The starting design is a 66-residue minibinder modelled against a CarD family transcriptional regulator from Bacillota, possibly just one domain of that protein. Its first helix lies across helices of the target, while a loop and a short strand follow an exposed target strand and pair with it through backbone hydrogen bonds. The structures here are computed, not measured, so every effect on binding is a prediction.

Target sequence: MFSVGDLVVHPMHGAGVIDAIVQEKVAGSTQDYYVFKMPVGGLLLKIPTANSQTIGVRSVIQRPEAEALIAAIPSLAVEESSNWNKRYRENLLRMKSGDLYEVARVIKGLMFRERKRGLSNGERKMLHTARQILLSELVLAEDSGYEEVERRVEQAMLQTPEIQR

Starting binder sequence: MLTPEERQQLIDYLEVLLDMAEMDGDDEPYFVIIRQPKAPIPVEATTAREAKPALREAIRELRAQQ

The two are predicted to dock like this:
Amino acid sequence: MFSVGDLVVHPMHGAGVIDAIVQEKVAGSTQDYYVFKMPVGGLLLKIPTANSQTIGVRSVIQRPEAEALIAAIPSLAVEESSNWNKRYRENLLRMKSGDLYEVARVIKGLMFRERKRGLSNGERKMLHTARQILLSELVLAEDSGYEEVERRVEQAMLQTPEIQR
Amino acid sequence: MLTPEERQQLIDYLEVLLDMAEMDGDDEPYFVIIRQPKAPIPVEATTAREAKPALREAIRELRAQQ
């Protein structure tokens, strides 16, 4: 159960703040809803409080976890299947997983592909959405400005791994 | 009223959501009400079966405003 002011994450919409808990009648039933104010387009999401955990709503990660994620990004494997449909479908599954490491892998793979070959329209939209999911949570977890977090993440994505014997 | 840039960003976002919903089984829960104060395009759905046509219609309506 979350409270007003809690920092939460929706697996497909990203991080936000619980703005209110309201009672509404939907489909003939009166239920309590969390009201999230999300960064995308000024969207207002309402999610039934009773179903939030089943949908995958969770608390924003803590700063040590965010630091660990950013530190791990240079080591994340980037896969390039030759099959566009399979690659696109696998990336959608990663984005839906609620696992930030999987979301980071989507972003890293698409950034590398953009530099080598360019992205399709669908891939560009996916990259933008995946970045919004990851950055919205990291900004809240780090309690830092969006531009600074974005810069740190981008540098980590583009870092060349050290050559080790 | 949404700016052209805000409208395009919302369209792009809804298209990714639609692609995600198309991967779900029809009975997967979706319990989401999406509202935009500047563009009253509500998406109310409890399952992926309901969400897909609602997302398609919202995208179509937003594109018609371009």

Along the binder's helix, Tyr13 meets the target's His13, Asp12 and Glu15 form salt bridges with target Lys125, and Met20 and Met23 lie against a largely nonpolar stretch that includes target Leu92. Binder Phe31 rests on target Pro48, Asn51 and Ile55, and binder Ile33 and Arg35 pair with the backbone of target Lys46 and Leu44.

The first variant carries Leu17Gln and Ile33Thr, and computed binding goes up. In the binder's helix, Leu17 simply rests against target His13. Glutamine keeps that contact and adds a hydrogen bond to the backbone of target Met12, which a hydrocarbon side chain cannot make. On the strand, Thr33 preserves both the backbone bond and the contact with target Lys46, and its branched shape suits a strand. Nearby, binder Val32 gains target Leu45, while binder Tyr30 loses Met12. The new hydrogen bond is a plausible source of the gain, though the edits are not tested separately. Both are carried forward.

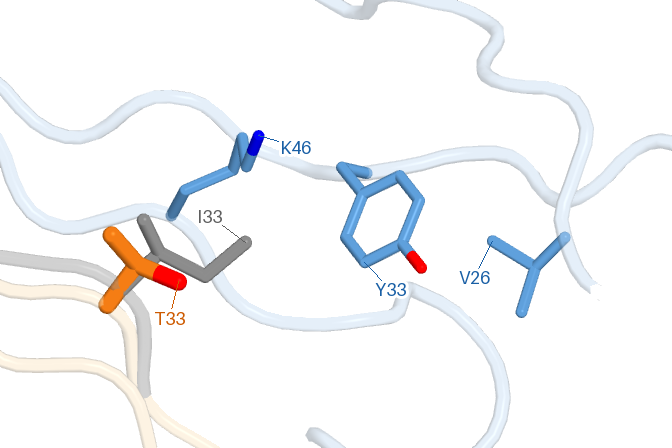
Ile33Thr beside target Val26, Tyr33 and Lys46, with the old side chain gray, the new one orange and the target's residues blue. Each close-up shows one of several predicted models, with close polar atoms joined by dashes; the text goes by what most predictions agree on, which may be fewer bonds.

With Met23Leu and Arg35Glu added, the binder is predicted to bind more tightly. Leu23, late in the helix, keeps methionine's contacts with target Arg89, Leu92 and Leu93 and also reaches Lys96. At position 35 the backbone bond to target Leu44 remains, but the charge is reversed: arginine places a positive group near target Lys46, whereas glutamate forms a salt bridge with it. Either better packing or better charge matching could be responsible, and this variant becomes the best design so far.

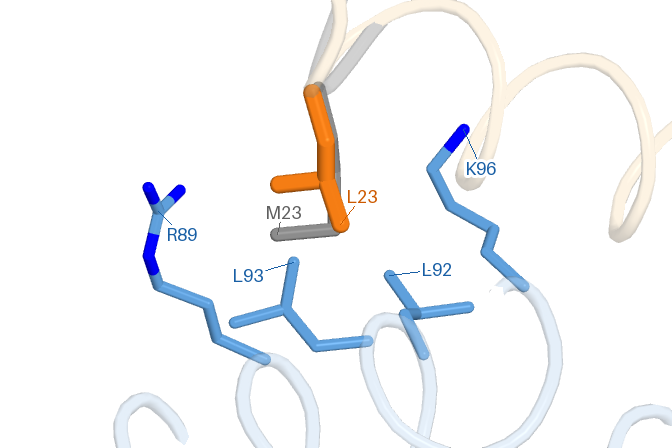
Met23Leu among target Arg89, Leu92, Leu93 and Lys96.

Tyr13Phe and Phe31Lys together send computed binding sharply down. Without its hydroxyl, binder residue 13 cannot hydrogen-bond to target His13, and its ring leaves Leu43 and Gln132 while picking up Val40. In the binder's loop, Lys31 retains only target Pro48 from the patch that phenylalanine covers, giving up Asn51 and Ile55. A flexible, charged chain is probably a poor substitute for a broad ring there. Since both sites lose contacts, either may account for the drop, and neither edit is kept.

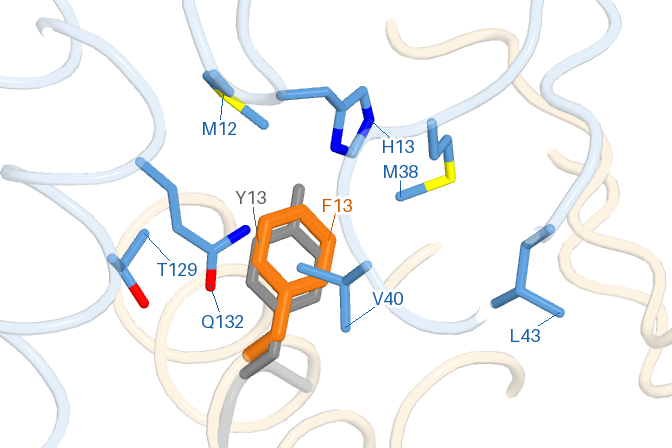
Tyr13Phe with target Met12, His13, Met38, Val40, Leu43, Thr129 and Gln132.

A variant combining Leu23Met and Gln36Arg is less likely to bind, by the model, than the best design so far. Restoring methionine at 23 gives up the contact with target Lys96. Just beyond the binder's strand, Gln36 hydrogen-bonds to the backbone of target Gly41, whereas the longer arginine lies against Leu43 without making that bond. Binder Ile34 also loses target His13. The result suggests that a side chain of the right reach for a backbone partner is worth more here than a longer one that merely touches the surface.

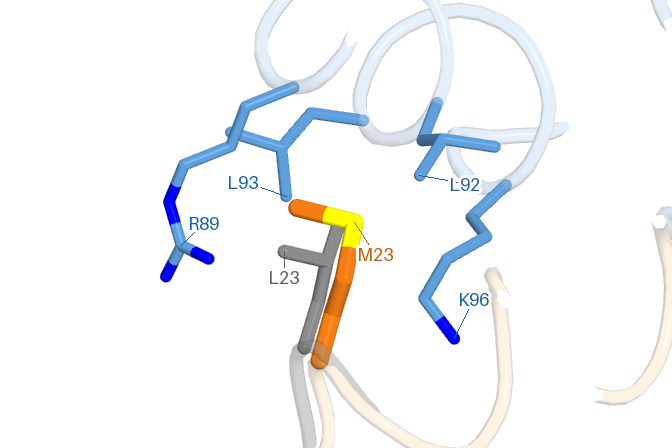
Leu23Met next to target Arg89, Leu92, Leu93 and Lys96.

Next come Val16Tyr and Gln36Glu, and the binder is predicted to bind far more weakly. Val16 sits in the middle of the helix against target Lys125 and Thr129. Tyrosine keeps Thr129 but trades Lys125 for Leu92, perhaps because the site is too tight for a ring in valine's place. Glu36 is about the size of glutamine but lacks the amide that can donate a hydrogen bond to a backbone carbonyl. As with arginine, the bond to target Gly41 gives way to contact with Leu43, and binder Ile34 loses target His13. The best design so far stands.

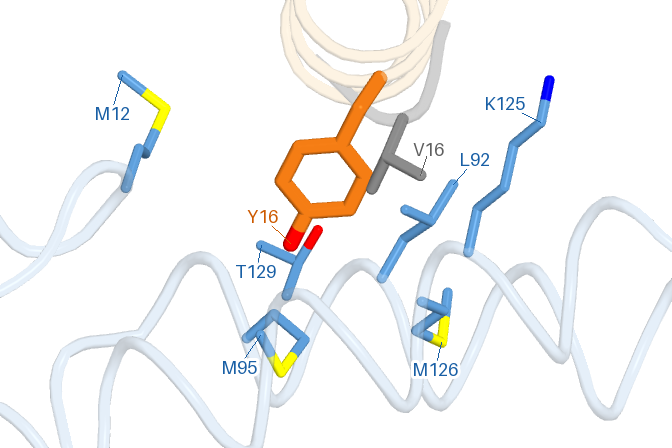
Val16Tyr with target Met12, Leu92, Met95, Lys125, Met126 and Thr129.

The edits Glu15Lys and Asp19Ala lower computed binding. Both remove an acid from the binder's helix. Lys15 still touches target Lys125, but a salt bridge has become a meeting of like charges. Ala19 retains target Leu92 while losing aspartate's hydrogen bond and packing with Tyr88. Both polar pairings plausibly help hold the helix in place, and the two acids stay.

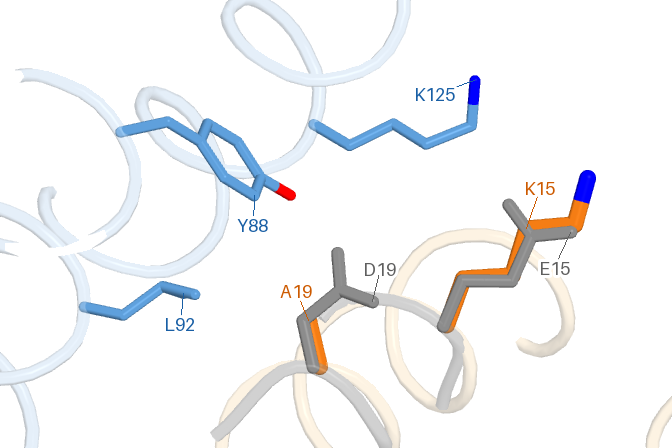
Asp19Ala and Glu15Lys opposite target Tyr88, Leu92 and Lys125.

Replacing two loop prolines, through Pro29Arg and Pro37Ala, gives a variant that is inferior by the score. Binder Pro29 rests on target Thr54, whereas arginine finds no lasting partner. Pro37 only grazes target Gly42 and Leu44, and alanine grazes Gly42 alone. These are small changes in contact, so part of the cost may lie in the loops themselves: proline restricts the backbone and may hold the intervening strand ready to pair. The prolines remain.

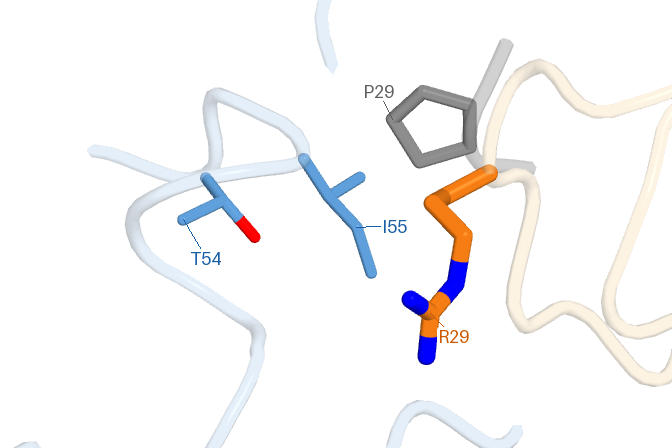
Pro29Arg near target Thr54 and Ile55.

When Val16Arg is paired with Phe31Glu, the binder is much less likely to bind, by the model. No reliable placement on the target emerges, so the new side chains have no contacts to interpret. The original ones offer clues. Binder Val16 lies against target Lys125 and Thr129, where arginine would bring both bulk and a like charge. Binder Phe31 covers target Pro48, Asn51 and Ile55, where glutamate would put a charge on a mostly nonpolar patch. The variant is set aside.

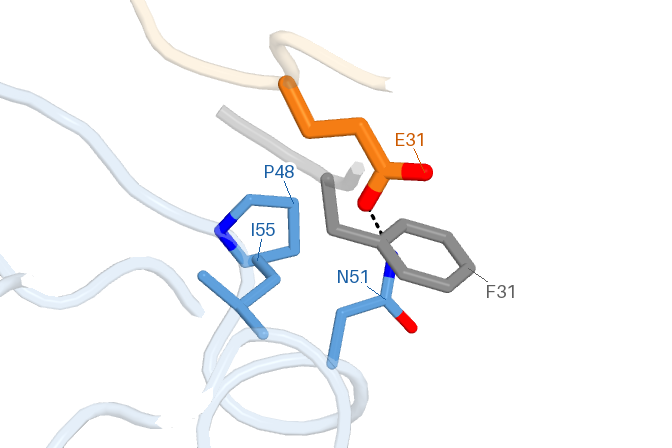
Phe31Glu with target Pro48, Asn51 and Ile55.

The following variant introduces Glu5Lys and Glu28Tyr, and its computed binding rises. Binder position 5, early in the helix, has no consistent contact with the target as either residue. In the loop, Glu28 likewise has none, and tyrosine only brushes target Lys96. The contacts do not explain the gain. A change in overall charge or in the binder's own conformation is possible, but neither is demonstrated. Both edits join the best design so far.

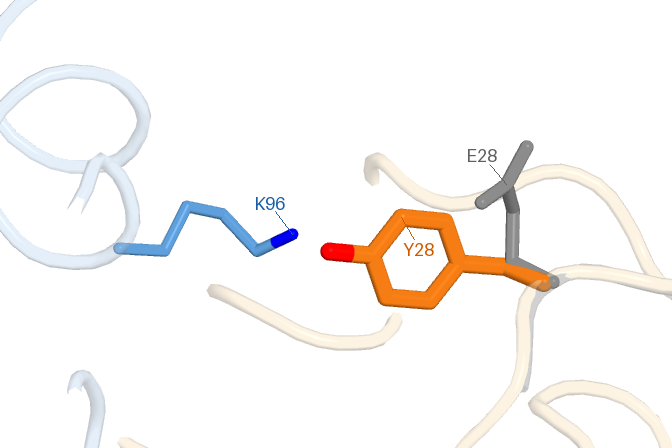
Glu28Tyr near target Lys96.

Tyr13Leu with Val16Leu produces a large fall in computed binding. Binder Tyr13 hydrogen-bonds to target His13 and packs against it, Leu43 and Thr129. Leucine has no hydroxyl and makes only glancing contact with these residues and Met12. Leu16 keeps target Thr129 and reaches Leu92 and Met126, but leaves Lys125. Nonpolar character alone is evidently not enough for this pair of positions, where shape and the tyrosine's polar tip probably matter too. Neither edit is retained.

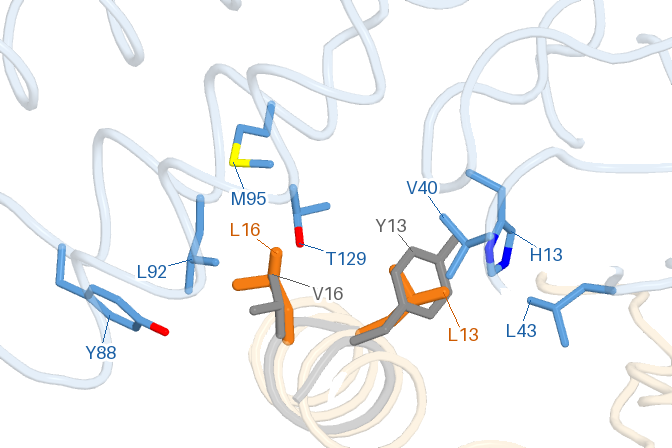
Val16Leu and Tyr13Leu among target His13, Val40, Leu43, Tyr88, Leu92, Met95 and Thr129.

A binder bearing Met20Leu and Leu23Asn is predicted to bind more weakly. Met20 extends from the helix to target Met12, Leu92, Met95 and Lys96, and the shorter, branched leucine no longer reaches Met95. Asn23 keeps target Leu92 but loses Arg89 and Leu93. A small polar amide is likely a poor match for a surface formed by leucines and the hydrocarbon stem of an arginine. The best design so far is unchanged.

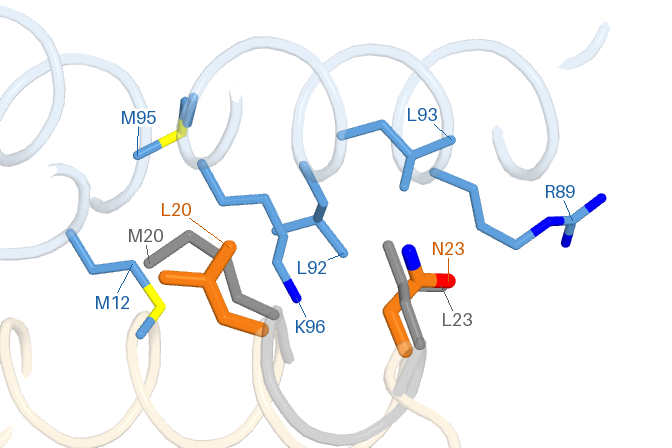
Met20Leu and Leu23Asn against target Met12, Arg89, Leu92, Leu93, Met95 and Lys96.

Leu23Phe and Ile34Leu make the next variant inferior by the score. Although larger than leucine, Phe23 loses target Leu93 while keeping Arg89 and Leu92, and binder Met20 comes away from Leu92. On the strand, Leu34 retains target His13 and Leu45 but loses Leu43. Leucine and isoleucine have the same atoms, but isoleucine branches closer to the backbone, which favors a strand and may fit this site better. Both edits are dropped.

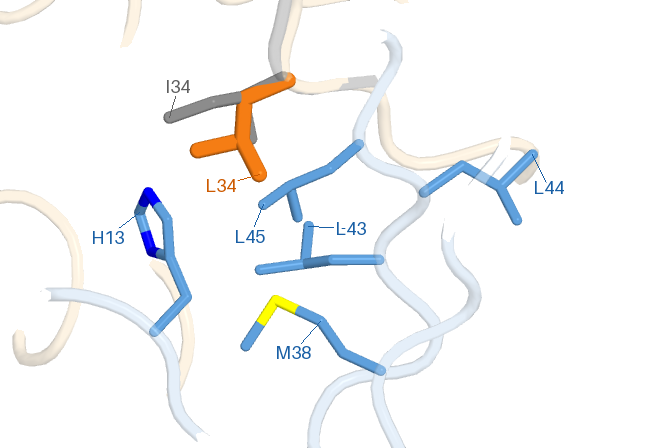
Ile34Leu with target His13, Met38, Leu43, Leu44 and Leu45.

With Leu10Met and Pro37Lys, the binder is predicted to bind much more weakly. In the helix, Met10 actually makes fuller contact with target Leu43 than leucine does. In the loop, Pro37 lies against target Leu44 in the best design so far, whereas lysine only skims Gly42. That loss hardly explains so large a drop. Greater loop flexibility or disturbed packing within the binder may contribute, and the variant is not pursued.

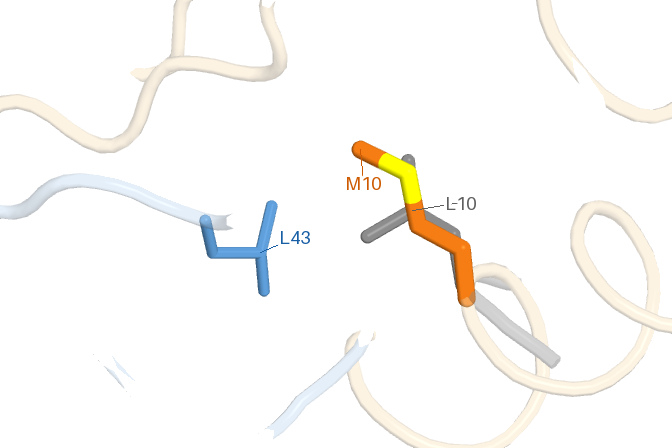
Leu10Met beside target Leu43.

After the edits Tyr30Val and Glu35Pro, computed binding falls steeply. Binder Tyr30, in contact with target Met12 in the best design so far, becomes a valine with no stable partner. Proline has no backbone NH and fits poorly in a paired strand, so Pro35 loses the bond to target Leu44 and lies against Leu43 instead. The whole binder shifts, with its Tyr13 leaving target Leu43, its Pro29 leaving Thr54 and its Phe31 leaving Asn51. Broken strand pairing is a likely cause of such widespread change. Neither edit is carried forward.

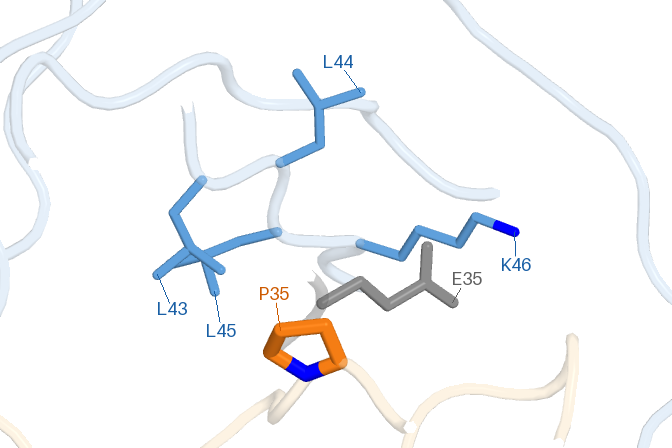
Glu35Pro alongside target Leu43, Leu44, Leu45 and Lys46.

The variant with Tyr28Ala and Glu35Arg is less likely to bind, by the model. Ala28 gives up the light touch on target Lys96, and binder Tyr30 loses target Met12. Arg35 preserves the backbone bond to target Leu44 but returns a positive charge to the neighborhood of Lys46. Glutamate's earlier salt bridge is not present in the best design so far, so any advantage may reflect general charge compatibility more than a fixed pairing. Tyr28 and Glu35 stay.

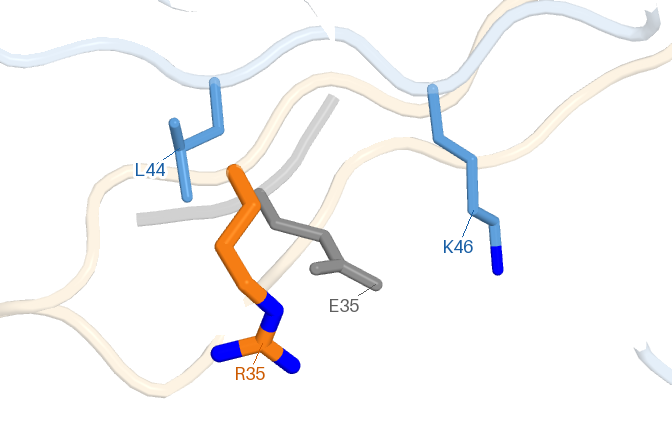
Glu35Arg next to target Leu44 and Lys46.

Leu10Tyr and Met20Pro yield a variant far inferior by the score. Tyr10 makes more contact with target Leu43 than leucine does, but Pro20 keeps only target Leu92, abandoning Met12, Met95 and Lys96. Proline also interrupts a helix's hydrogen bonds, which may explain why its neighbors suffer: binder Gln17 loses its bond to target Met12, Asp19 loses Leu92, and Leu23 loses Leu93. Added packing by binder Tyr28 on target Lys96 and binder Gln36 on target Leu43 does not compensate.

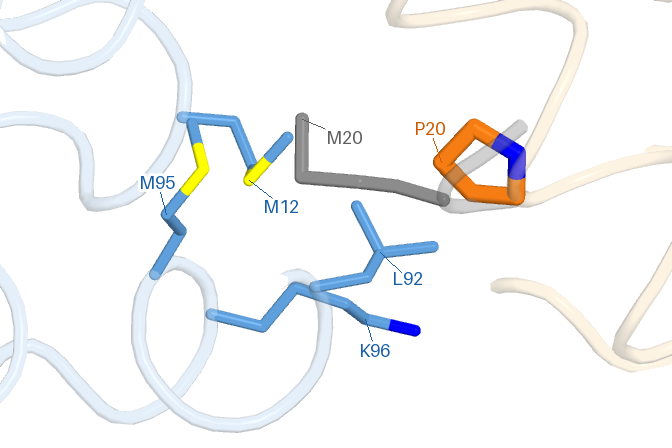
Met20Pro with target Met12, Leu92, Met95 and Lys96.

The best design overall carries Glu5Lys, Leu17Gln, Met23Leu, Glu28Tyr, Ile33Thr and Arg35Glu. It is predicted to bind far more tightly than the starting design, and its interface is modelled with confidence.

Final binder sequence: MLTPKERQQLIDYLEVQLDMAELDGDDYPYFVTIEQPKAPIPVEATTAREAKPALREAIRELRAQQ

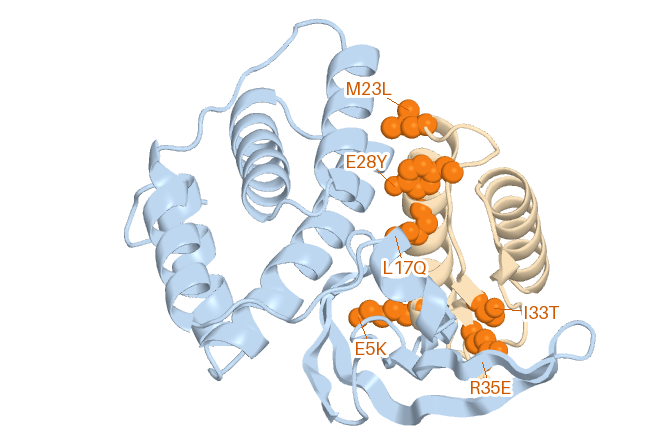
The whole final complex, with the target pale blue, the binder pale orange and the side chains that differ from the start as orange spheres.

Because the edits come in pairs, each single preference is an inference. On the binder's helix, the predictions favor tyrosine at 13 to pack and hydrogen-bond with target His13, a compact valine at 16 against target Lys125 and Thr129, and glutamine at 17 for the backbone of target Met12. Methionine at 20 and leucine at 23 suit the surface around target Leu92. Acids at binder positions 12, 15, 19 and 24 meet target Lys125, Tyr88 and Lys96.

Along the loops and strand, the predictions favor phenylalanine at 31 over target Pro48 and Ile55, unbroken backbone pairing at 33 and 35, isoleucine at 34, glutamate at 35 near target Lys46, glutamine at 36 for target Gly41, and the prolines at 29 and 37. They weigh against larger residues at 16, a charge at 31, positive side chains facing the target's lysines, and proline within the binding helix or the paired strand.